A binder for this site had to cover a helical surface on which greasy side chains sit right beside carboxylates, along with an adjoining stretch of strand and loop. Burying the hydrocarbon tends to pay, while stripping water from the acids costs energy unless they get a partner. The target was a type II toxin-antitoxin system RelE/ParE family toxin from Polaromonas sp., and the binder was a 65-residue minibinder.

Target sequence: MAGIKPALHSPQASVDIENTIDYYLVEAPHMVEHFVDALENAIAHIQRSPGTGSPRYAVELNIPGLQFWTLANFPFSLFYMEHDDHLWVVRLVHMSRDIPPSLQAGVV

Starting binder: SIKDMKRKKAQRLIKKLKRFFSKLKESYKAVFSKNDSDSEAVYEMIRWLDSILDNIENLVKRVLA

A model of the two together, with the target as the first chain:
């Protein structure tokens, strides 16, 4: 585990995850386990390779260091930042929606 | 039976969710709990994560069990 930073979640990201799980539990319960697997795999990926995320929105939103990584086979992206001793998962965002202005609130 | 399969799926999902949130709680402790000045904020976050997990578990039981 040397060189791998732990991943922490903003309160907003934790709520995003809860809301997405609740959505699938009601609308497509057979997909929930797959979603959790995809989420875990995405978090593991950004831990192993934090520089591989897309910086596409960093300039537009004026959030230096903001990156995102899209979950395999799901239309959700993890928005995150790399800090000195951890990764900070800012939000989980559905890709068919506009990136919310509240994303800046989750940066803290 | 169909009920037994739903219960097994619900139990498997709950175990997976508990593992996911446990890893997150341990990461908070590892990063932030070295300083007692931050201990109350870390404790509140852990308690809040526990409440999120409880909410999800209750919905799992209503939908899948």
């Amino acid at each position: 585990m040397a060189g791998i930073k732990p991943a922490l979640h903003s309160p907003q990201a934790s709520v995003d995850i809860e809301n997405t799980i609740d959505y699938y539990l009601v609308e497509a319960p057979h997909m929930v386990e797959h979603f959790v697997d995809a989420l875990e795999n995405a978090i593991a990926h950004i831990q192993r390779s934090p520089g591989t995320g897309s910086p596409r929105y960093a300039v537009e939103l004026n959030i230096p260091g903001l990156q995102f990584w899209t979950l395999a086979n799901f239309p959700f992206s993890l928005f995150y930042m790399e800090h000195d001793d951890h990764l900070w998962v800012v939000r989980l965002v559905h890709m068919s929606r506009d990136i919310p202005p509240s994303l800046q609130a989750g940066v803290v | 039976s169909i009920k037994d399969m739903k219960r097994k799926k619900a139990q498997r999902l709950i175990k997976k969710l508990k593992r996911f949130f446990s890893k997150l709680k341990e990461s908070y402790k590892a990063v932030f709990s070295k300083n007692d000045s931050d201990s109350e904020a870390v404790y509140e976050m852990i308690r809040w994560l526990d409440s999120i997990l409880d909410n999800i578990e209750n919905l799992v039981k209503r939908v899948l069990a």

All structures and binding effects described here were inferred by computation, and none was observed in an experiment.

The starting binder met the target with two helices. Its first helix ran along the target's Val32 to Ile43 and reached Pro6, Leu8 and His9, while its second followed the target from Pro11 to Pro29. A script chose the edits and made each mutant from the current lead, the best design up to that point.

The first mutant, W48Q, appeared to bind the target more strongly than the starting design in the predictions. In the binder's second helix, Trp48 had lain against the target's Pro11, Ser14 and Val15. Gln48 touched only Pro11, but also hydrogen-bonded to its backbone. A well-placed amide may have suited this spot better than a broad aromatic ring. The mutant became the current lead.

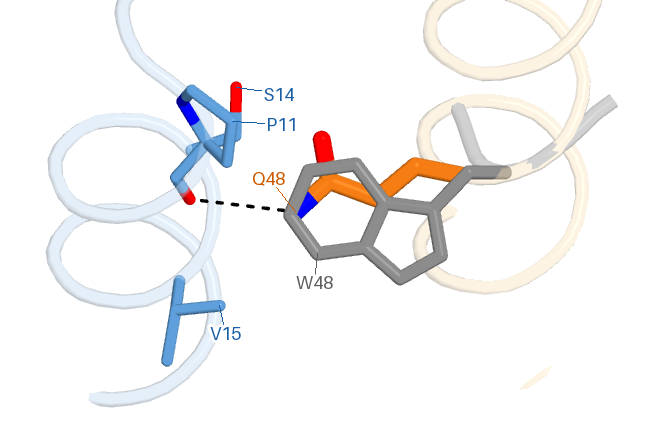
W48Q beside the target's Pro11, Ser14 and Val15, with the old side chain gray, the new one orange and target residues blue. Here and below, any dashes link polar atoms that lie close in one sampled model; only those that persist from model to model count as bonds in the text.

With S27D and F32L, both in the first helix, predicted binding rose. Ser27 had only grazed the target's Pro6, Ala7 and Leu8, whereas Asp27 rested on Pro6 and hydrogen-bonded to Gln47 and the Ala7 backbone. Leu32 gave up the contact that Phe32 had made with the target's Leu8, and the binder's Phe20 picked up Val36. The new hydrogen bonds were the likeliest source of the gain, though neither edit was tried alone. Both were carried forward.

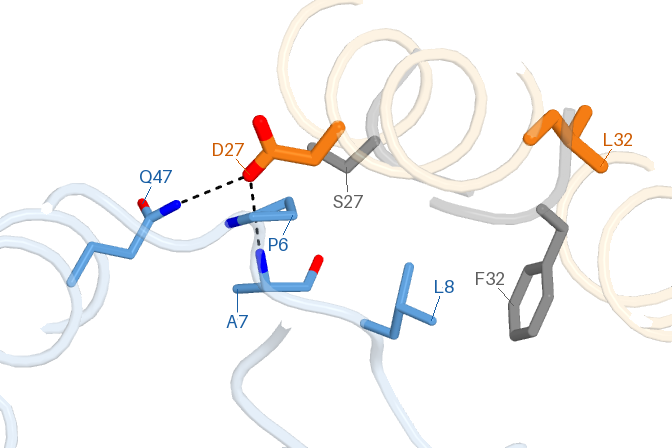
S27D and F32L with the target's Pro6, Ala7, Leu8 and Gln47.

For F20V, N35R and I56Q together, the computed effect was strongly unfavorable. The binder's Phe20 had spanned the target's Val36, Leu39, Glu40 and Ile43, and the smaller Val20 reached only Glu40. Gln56 kept the target's Ile21 and hydrogen-bonded to Asp22, but lost Glu18, as did the binder's neighboring Asn55. In the binder's loop, Arg35 formed a salt bridge with the target's Asp85. The new polar links apparently could not make up for the lost nonpolar cover, and the edits were dropped.

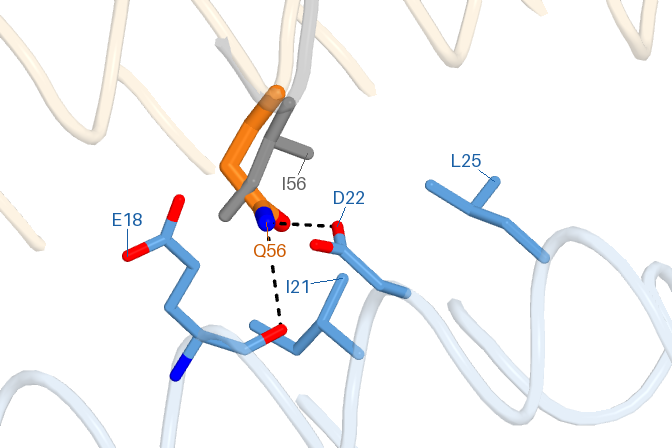
I56Q with the target's Glu18, Ile21, Asp22 and Leu25.

L13I, M45L and I56L left the design a stronger predicted binder. Ile13 kept the target's Val32 and added Glu33. Leu45 touched both Pro11 and Trp88 of the target, where Met45 in the current lead had touched only Trp88. Leu56 met the same Glu18 and Ile21 as Ile56, and the binder's Leu17 now reached Ile21 too. These swaps preserved hydrophobicity while changing shape, which suggested a closer fit, although the credit could not be divided. This mutant became the current lead.

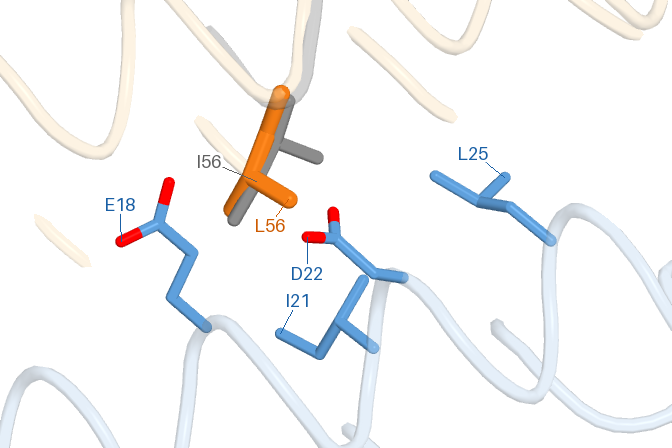
I56L with the target's Glu18, Ile21, Asp22 and Leu25.

The K34M and L59K mutant was predicted to bind about as strongly as the current lead. At the end of the first helix, Lys34 had hardly reached the target's Asp85, and Met34 settled against Pro6. In the second helix, Lys59 kept the contact Leu59 had with the target's Leu25 and formed a salt bridge with Asp22. Lysine's hydrocarbon stem can partly stand in for leucine, which may explain the even trade. Neither edit was kept.

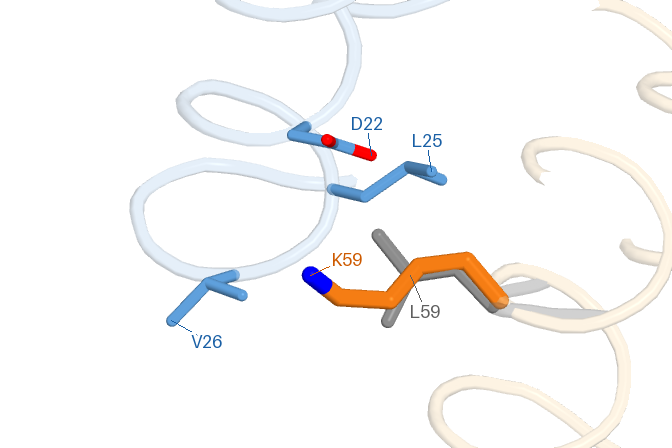
L59K with the target's Asp22, Leu25 and Val26.

Given A30E, N55Y and L59K, modelled binding stayed level. Glu30 reached the target's Pro6, which Ala30 had not held. Tyr55 exchanged the hydrogen bond from Asn55 to the target's Glu18 for one to Asp22 and lay against both acids, while Lys59 again paired with Asp22. The binder's Lys9 also met Pro29. The added contacts brought no net benefit, so the current lead stayed.

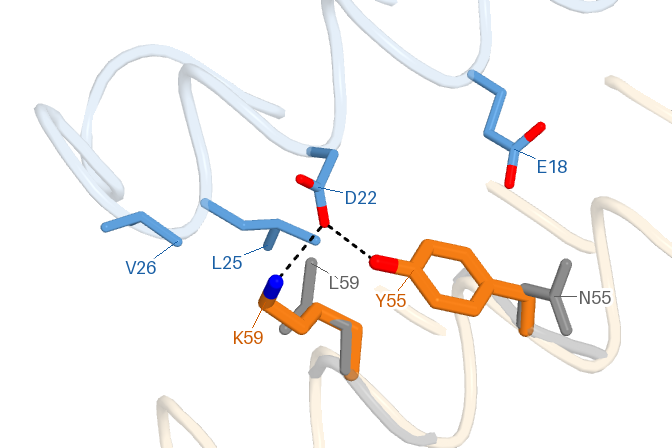
L59K and N55Y with the target's Glu18, Asp22, Leu25 and Val26.

N35H alone had no appreciable effect on predicted binding and was set aside. The binder's loop residue Asn35 had no lasting hold on the target, and His35 hydrogen-bonded to Asp85. A bond between two loops may earn little, since water competes for both partners and holding them still costs entropy.

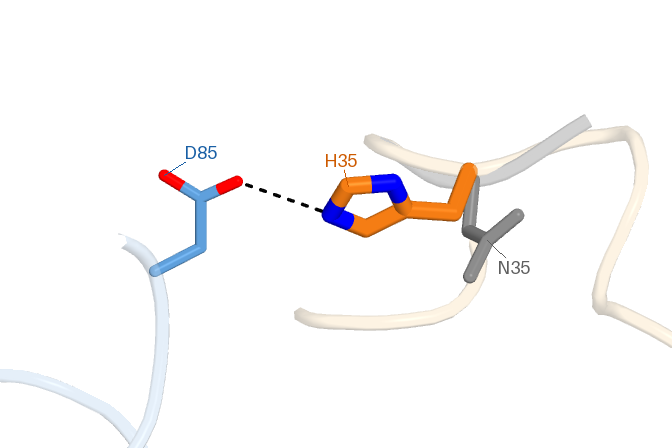
N35H with the target's Asp85.

Combining A30E with N35H left an equally good binder in the model. Glu30 again leaned on the target's Pro6, and His35 both touched and hydrogen-bonded to Asp85. Neither original residue had engaged the target consistently, yet recruiting both seemed to add little at this edge of the site. The pair was not adopted.

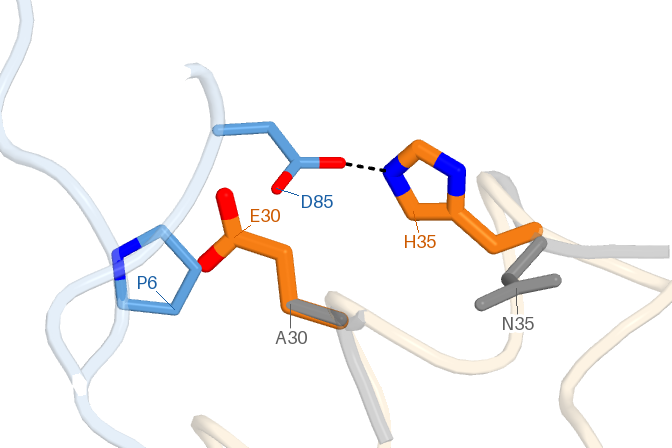
N35H and A30E with the target's Pro6 and Asp85.

On its own, K34M seemed in the predictions to bind about as well as the current lead. Methionine replaced lysine's glancing approach to the target's Asp85 with a nonpolar contact on Pro6, while the binder's Arg19 lost its salt bridge to Glu40. Those changes may have cancelled, or both may have been minor. The edit was not retained.

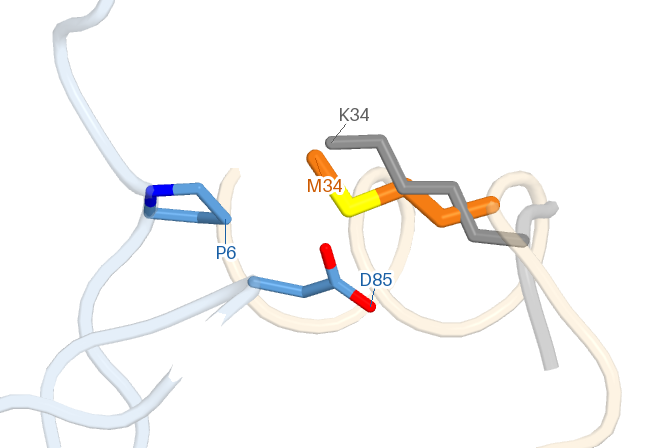
K34M with the target's Pro6 and Asp85.

Computed binding held steady with L24A, K34M and N35H. Shortening the binder's Leu24 to alanine nearly removed its contact with the target's His9. Met34 touched Pro6 and Asp85, and His35 hydrogen-bonded to Asp85. Elsewhere, the binder's Phe20 gained Ile17 and its Lys23 lost a salt bridge to Glu40. A large side chain at position 24 thus looked dispensable, at least in this company. The current lead was unchanged.

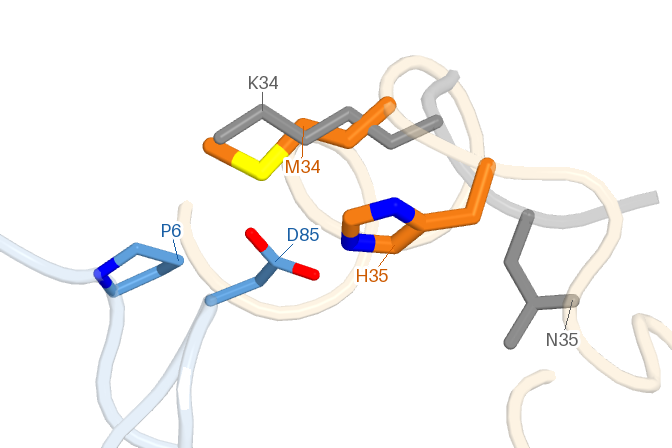
K34M and N35H with the target's Pro6 and Asp85.

The predicted effect of K16A with V60T was severely unfavorable, and the mutant was discarded. The binder's Lys16 had stretched over the target's Glu33 and Val36 and formed a salt bridge with Asp37, while Val60 had rested on Leu25. No reliable bound arrangement emerged, so the new contacts could not be read. Alanine's short reach, or threonine's hydroxyl facing a leucine, could each have been responsible.

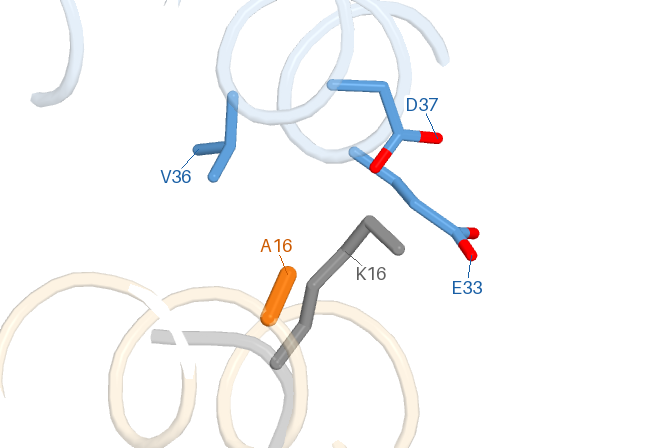
K16A with the target's Glu33, Val36 and Asp37.

N55Y by itself left the design an equally good predicted binder and was not kept. The ring again lay along the target's Glu18 and Asp22, with the hydrogen bond moving from Glu18 to Asp22, and the binder's Lys23 lost its pairing with Glu40. Covering more of this acidic patch may have cost as much in desolvation as it returned.

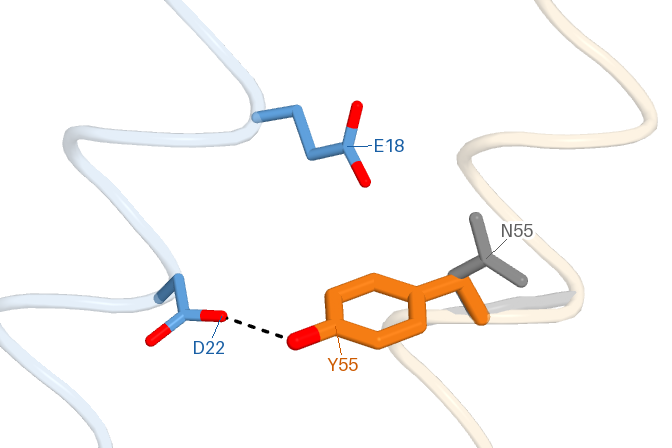
N55Y with the target's Glu18 and Asp22.

The mutant carrying L24F, Y28F and Q48E was predicted to bind far less strongly than the current lead. Phe24 reached beyond the target's His9 to Ile17 and Ile43, while the binder's Phe20 lost Ile43 and its Arg19 lost Glu40. Phe28 still covered Leu8 and His9 and added Ala7, but lacked the hydroxyl that had bonded Tyr28 to the His9 backbone. Glu48 stayed on Pro11 without the backbone bond of Gln48, as expected if that bond needed an amide donor. Lost hydrogen bonds and crowding of Phe20 were both plausible causes, and all three edits were rejected.

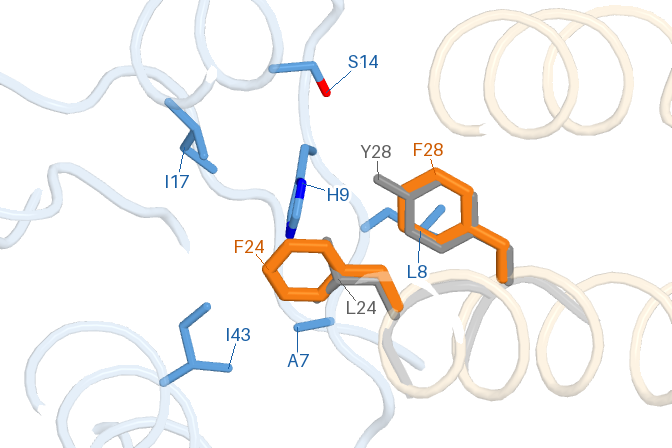
Y28F and L24F with the target's Ala7, Leu8, His9, Ser14, Ile17 and Ile43.

With D27I, predicted binding dropped sharply, and the current lead stood. The model could not place this mutant on the target with any certainty. Isoleucine has no side-chain atoms able to replace the hydrogen bonds from Asp27 to the target's Gln47 and Ala7 backbone. As a lone edit, it showed that this position mattered and supported the idea that its polar bonds anchored the first helix.

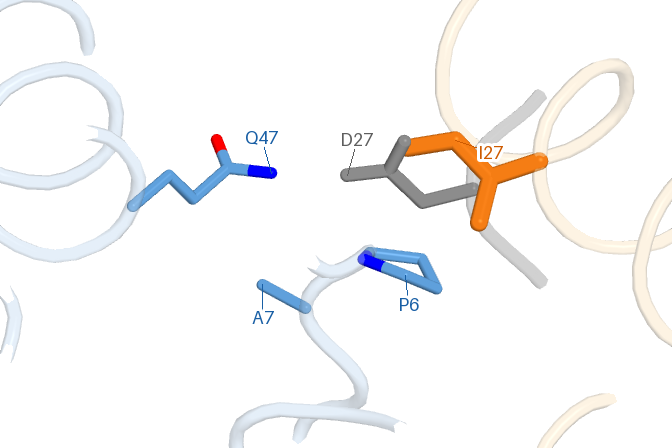
D27I laid onto the earlier design's pose, with the target's Pro6, Ala7 and Gln47.

K16L, K34L and L64V together had essentially no computed effect and were not carried forward. Leu16 lost the salt bridge to the target's Asp37 but still covered Glu33 and Val36, suggesting that bulk at this position mattered more than charge. Leu34 remained marginal near Asp85, and Val64 lost the contact of Leu64 with Pro29, only brushing Leu25. The binder's Ile13 gained Leu25 and its Ala30 gained Pro6, perhaps in compensation, while Lys23 let go of Glu40.

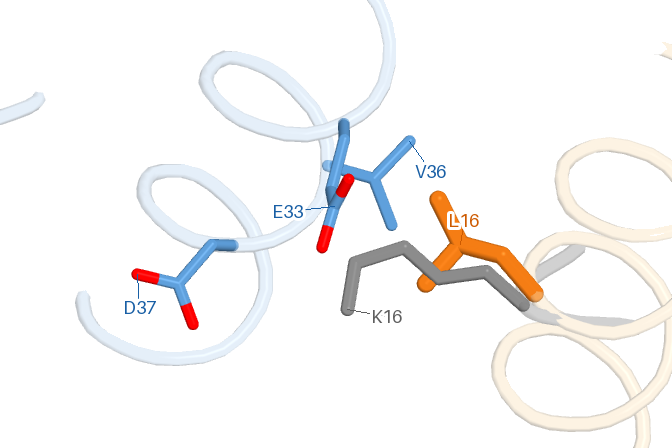
K16L with the target's Glu33, Val36 and Asp37.

R12K, L17A and K34R left a much weaker predicted binder, with no dependable bound structure, and were dropped. The binder's Arg12 had lain against the target's Glu33 in a salt bridge, and Leu17 had touched Ile21. Lysine kept the charge but not arginine's flat guanidinium, and alanine may have opened a cavity. Position 34 had tolerated methionine and leucine, so the other two edits were the likelier causes, though neither was isolated.

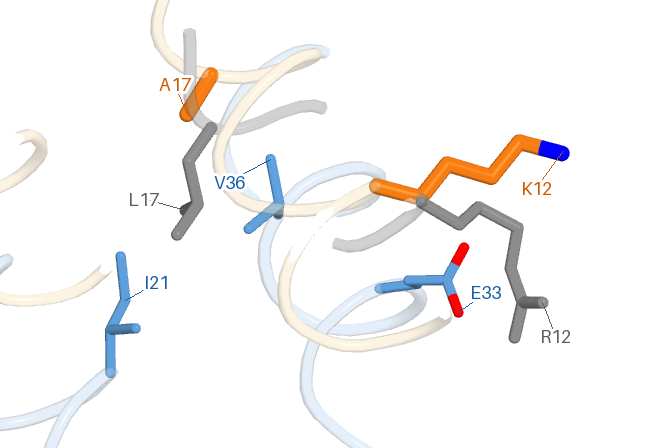
R12K and L17A laid onto the earlier design's pose, with the target's Ile21, Glu33 and Val36.

The best design overall was therefore the fourth mutant, carrying L13I, S27D, F32L, M45L, W48Q and I56L. It was predicted to bind far better than the starting design, with a confidently modelled interface.

Final binder: SIKDMKRKKAQRIIKKLKRFFSKLKEDYKAVLSKNDSDSEAVYELIRQLDSILDNLENLVKRVLA

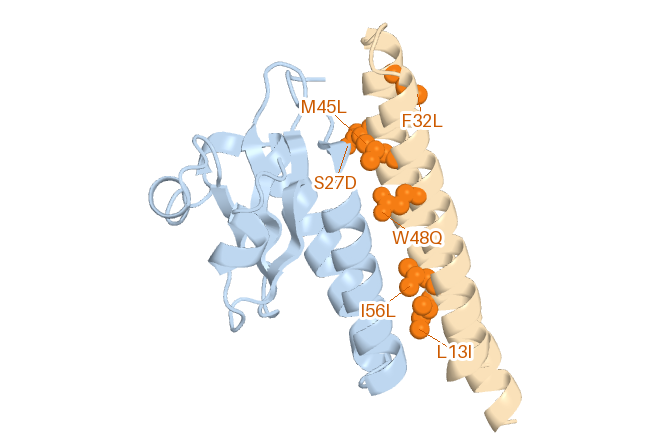
The final complex, with the target pale blue, the binder pale orange and side chains that differ from the start shown as orange spheres.

For this target, the predictions favored hydrogen bonds to the backbone alongside well-fitted nonpolar cover. The best-supported polar choices in the binder were Asp27, facing the target's Ala7 and Gln47, and Gln48, facing Pro11. Tyr28 against His9 probably belonged with them. Evidence from combined edits favored a large aromatic at binder position 20 over the target's Val36, Leu39 and Ile43, and aliphatic residues at 13, 17, 45, 56 and 60 against Val32, Ile21, Pro11, Trp88 and Leu25. It also supported keeping Arg12 near Glu33 and a long side chain, charged or not, at position 16.

The changes to avoid were a hydrophobic replacement for Asp27 and, less certainly, shrinking positions 16, 17 or 20, making 56 or 60 polar, enlarging 24, or removing the donors at 28 and 48. Extra contacts from binder positions 30, 34, 35, 55 and 59 to the target's Pro6, Asp85 and Asp22 brought no predicted gain.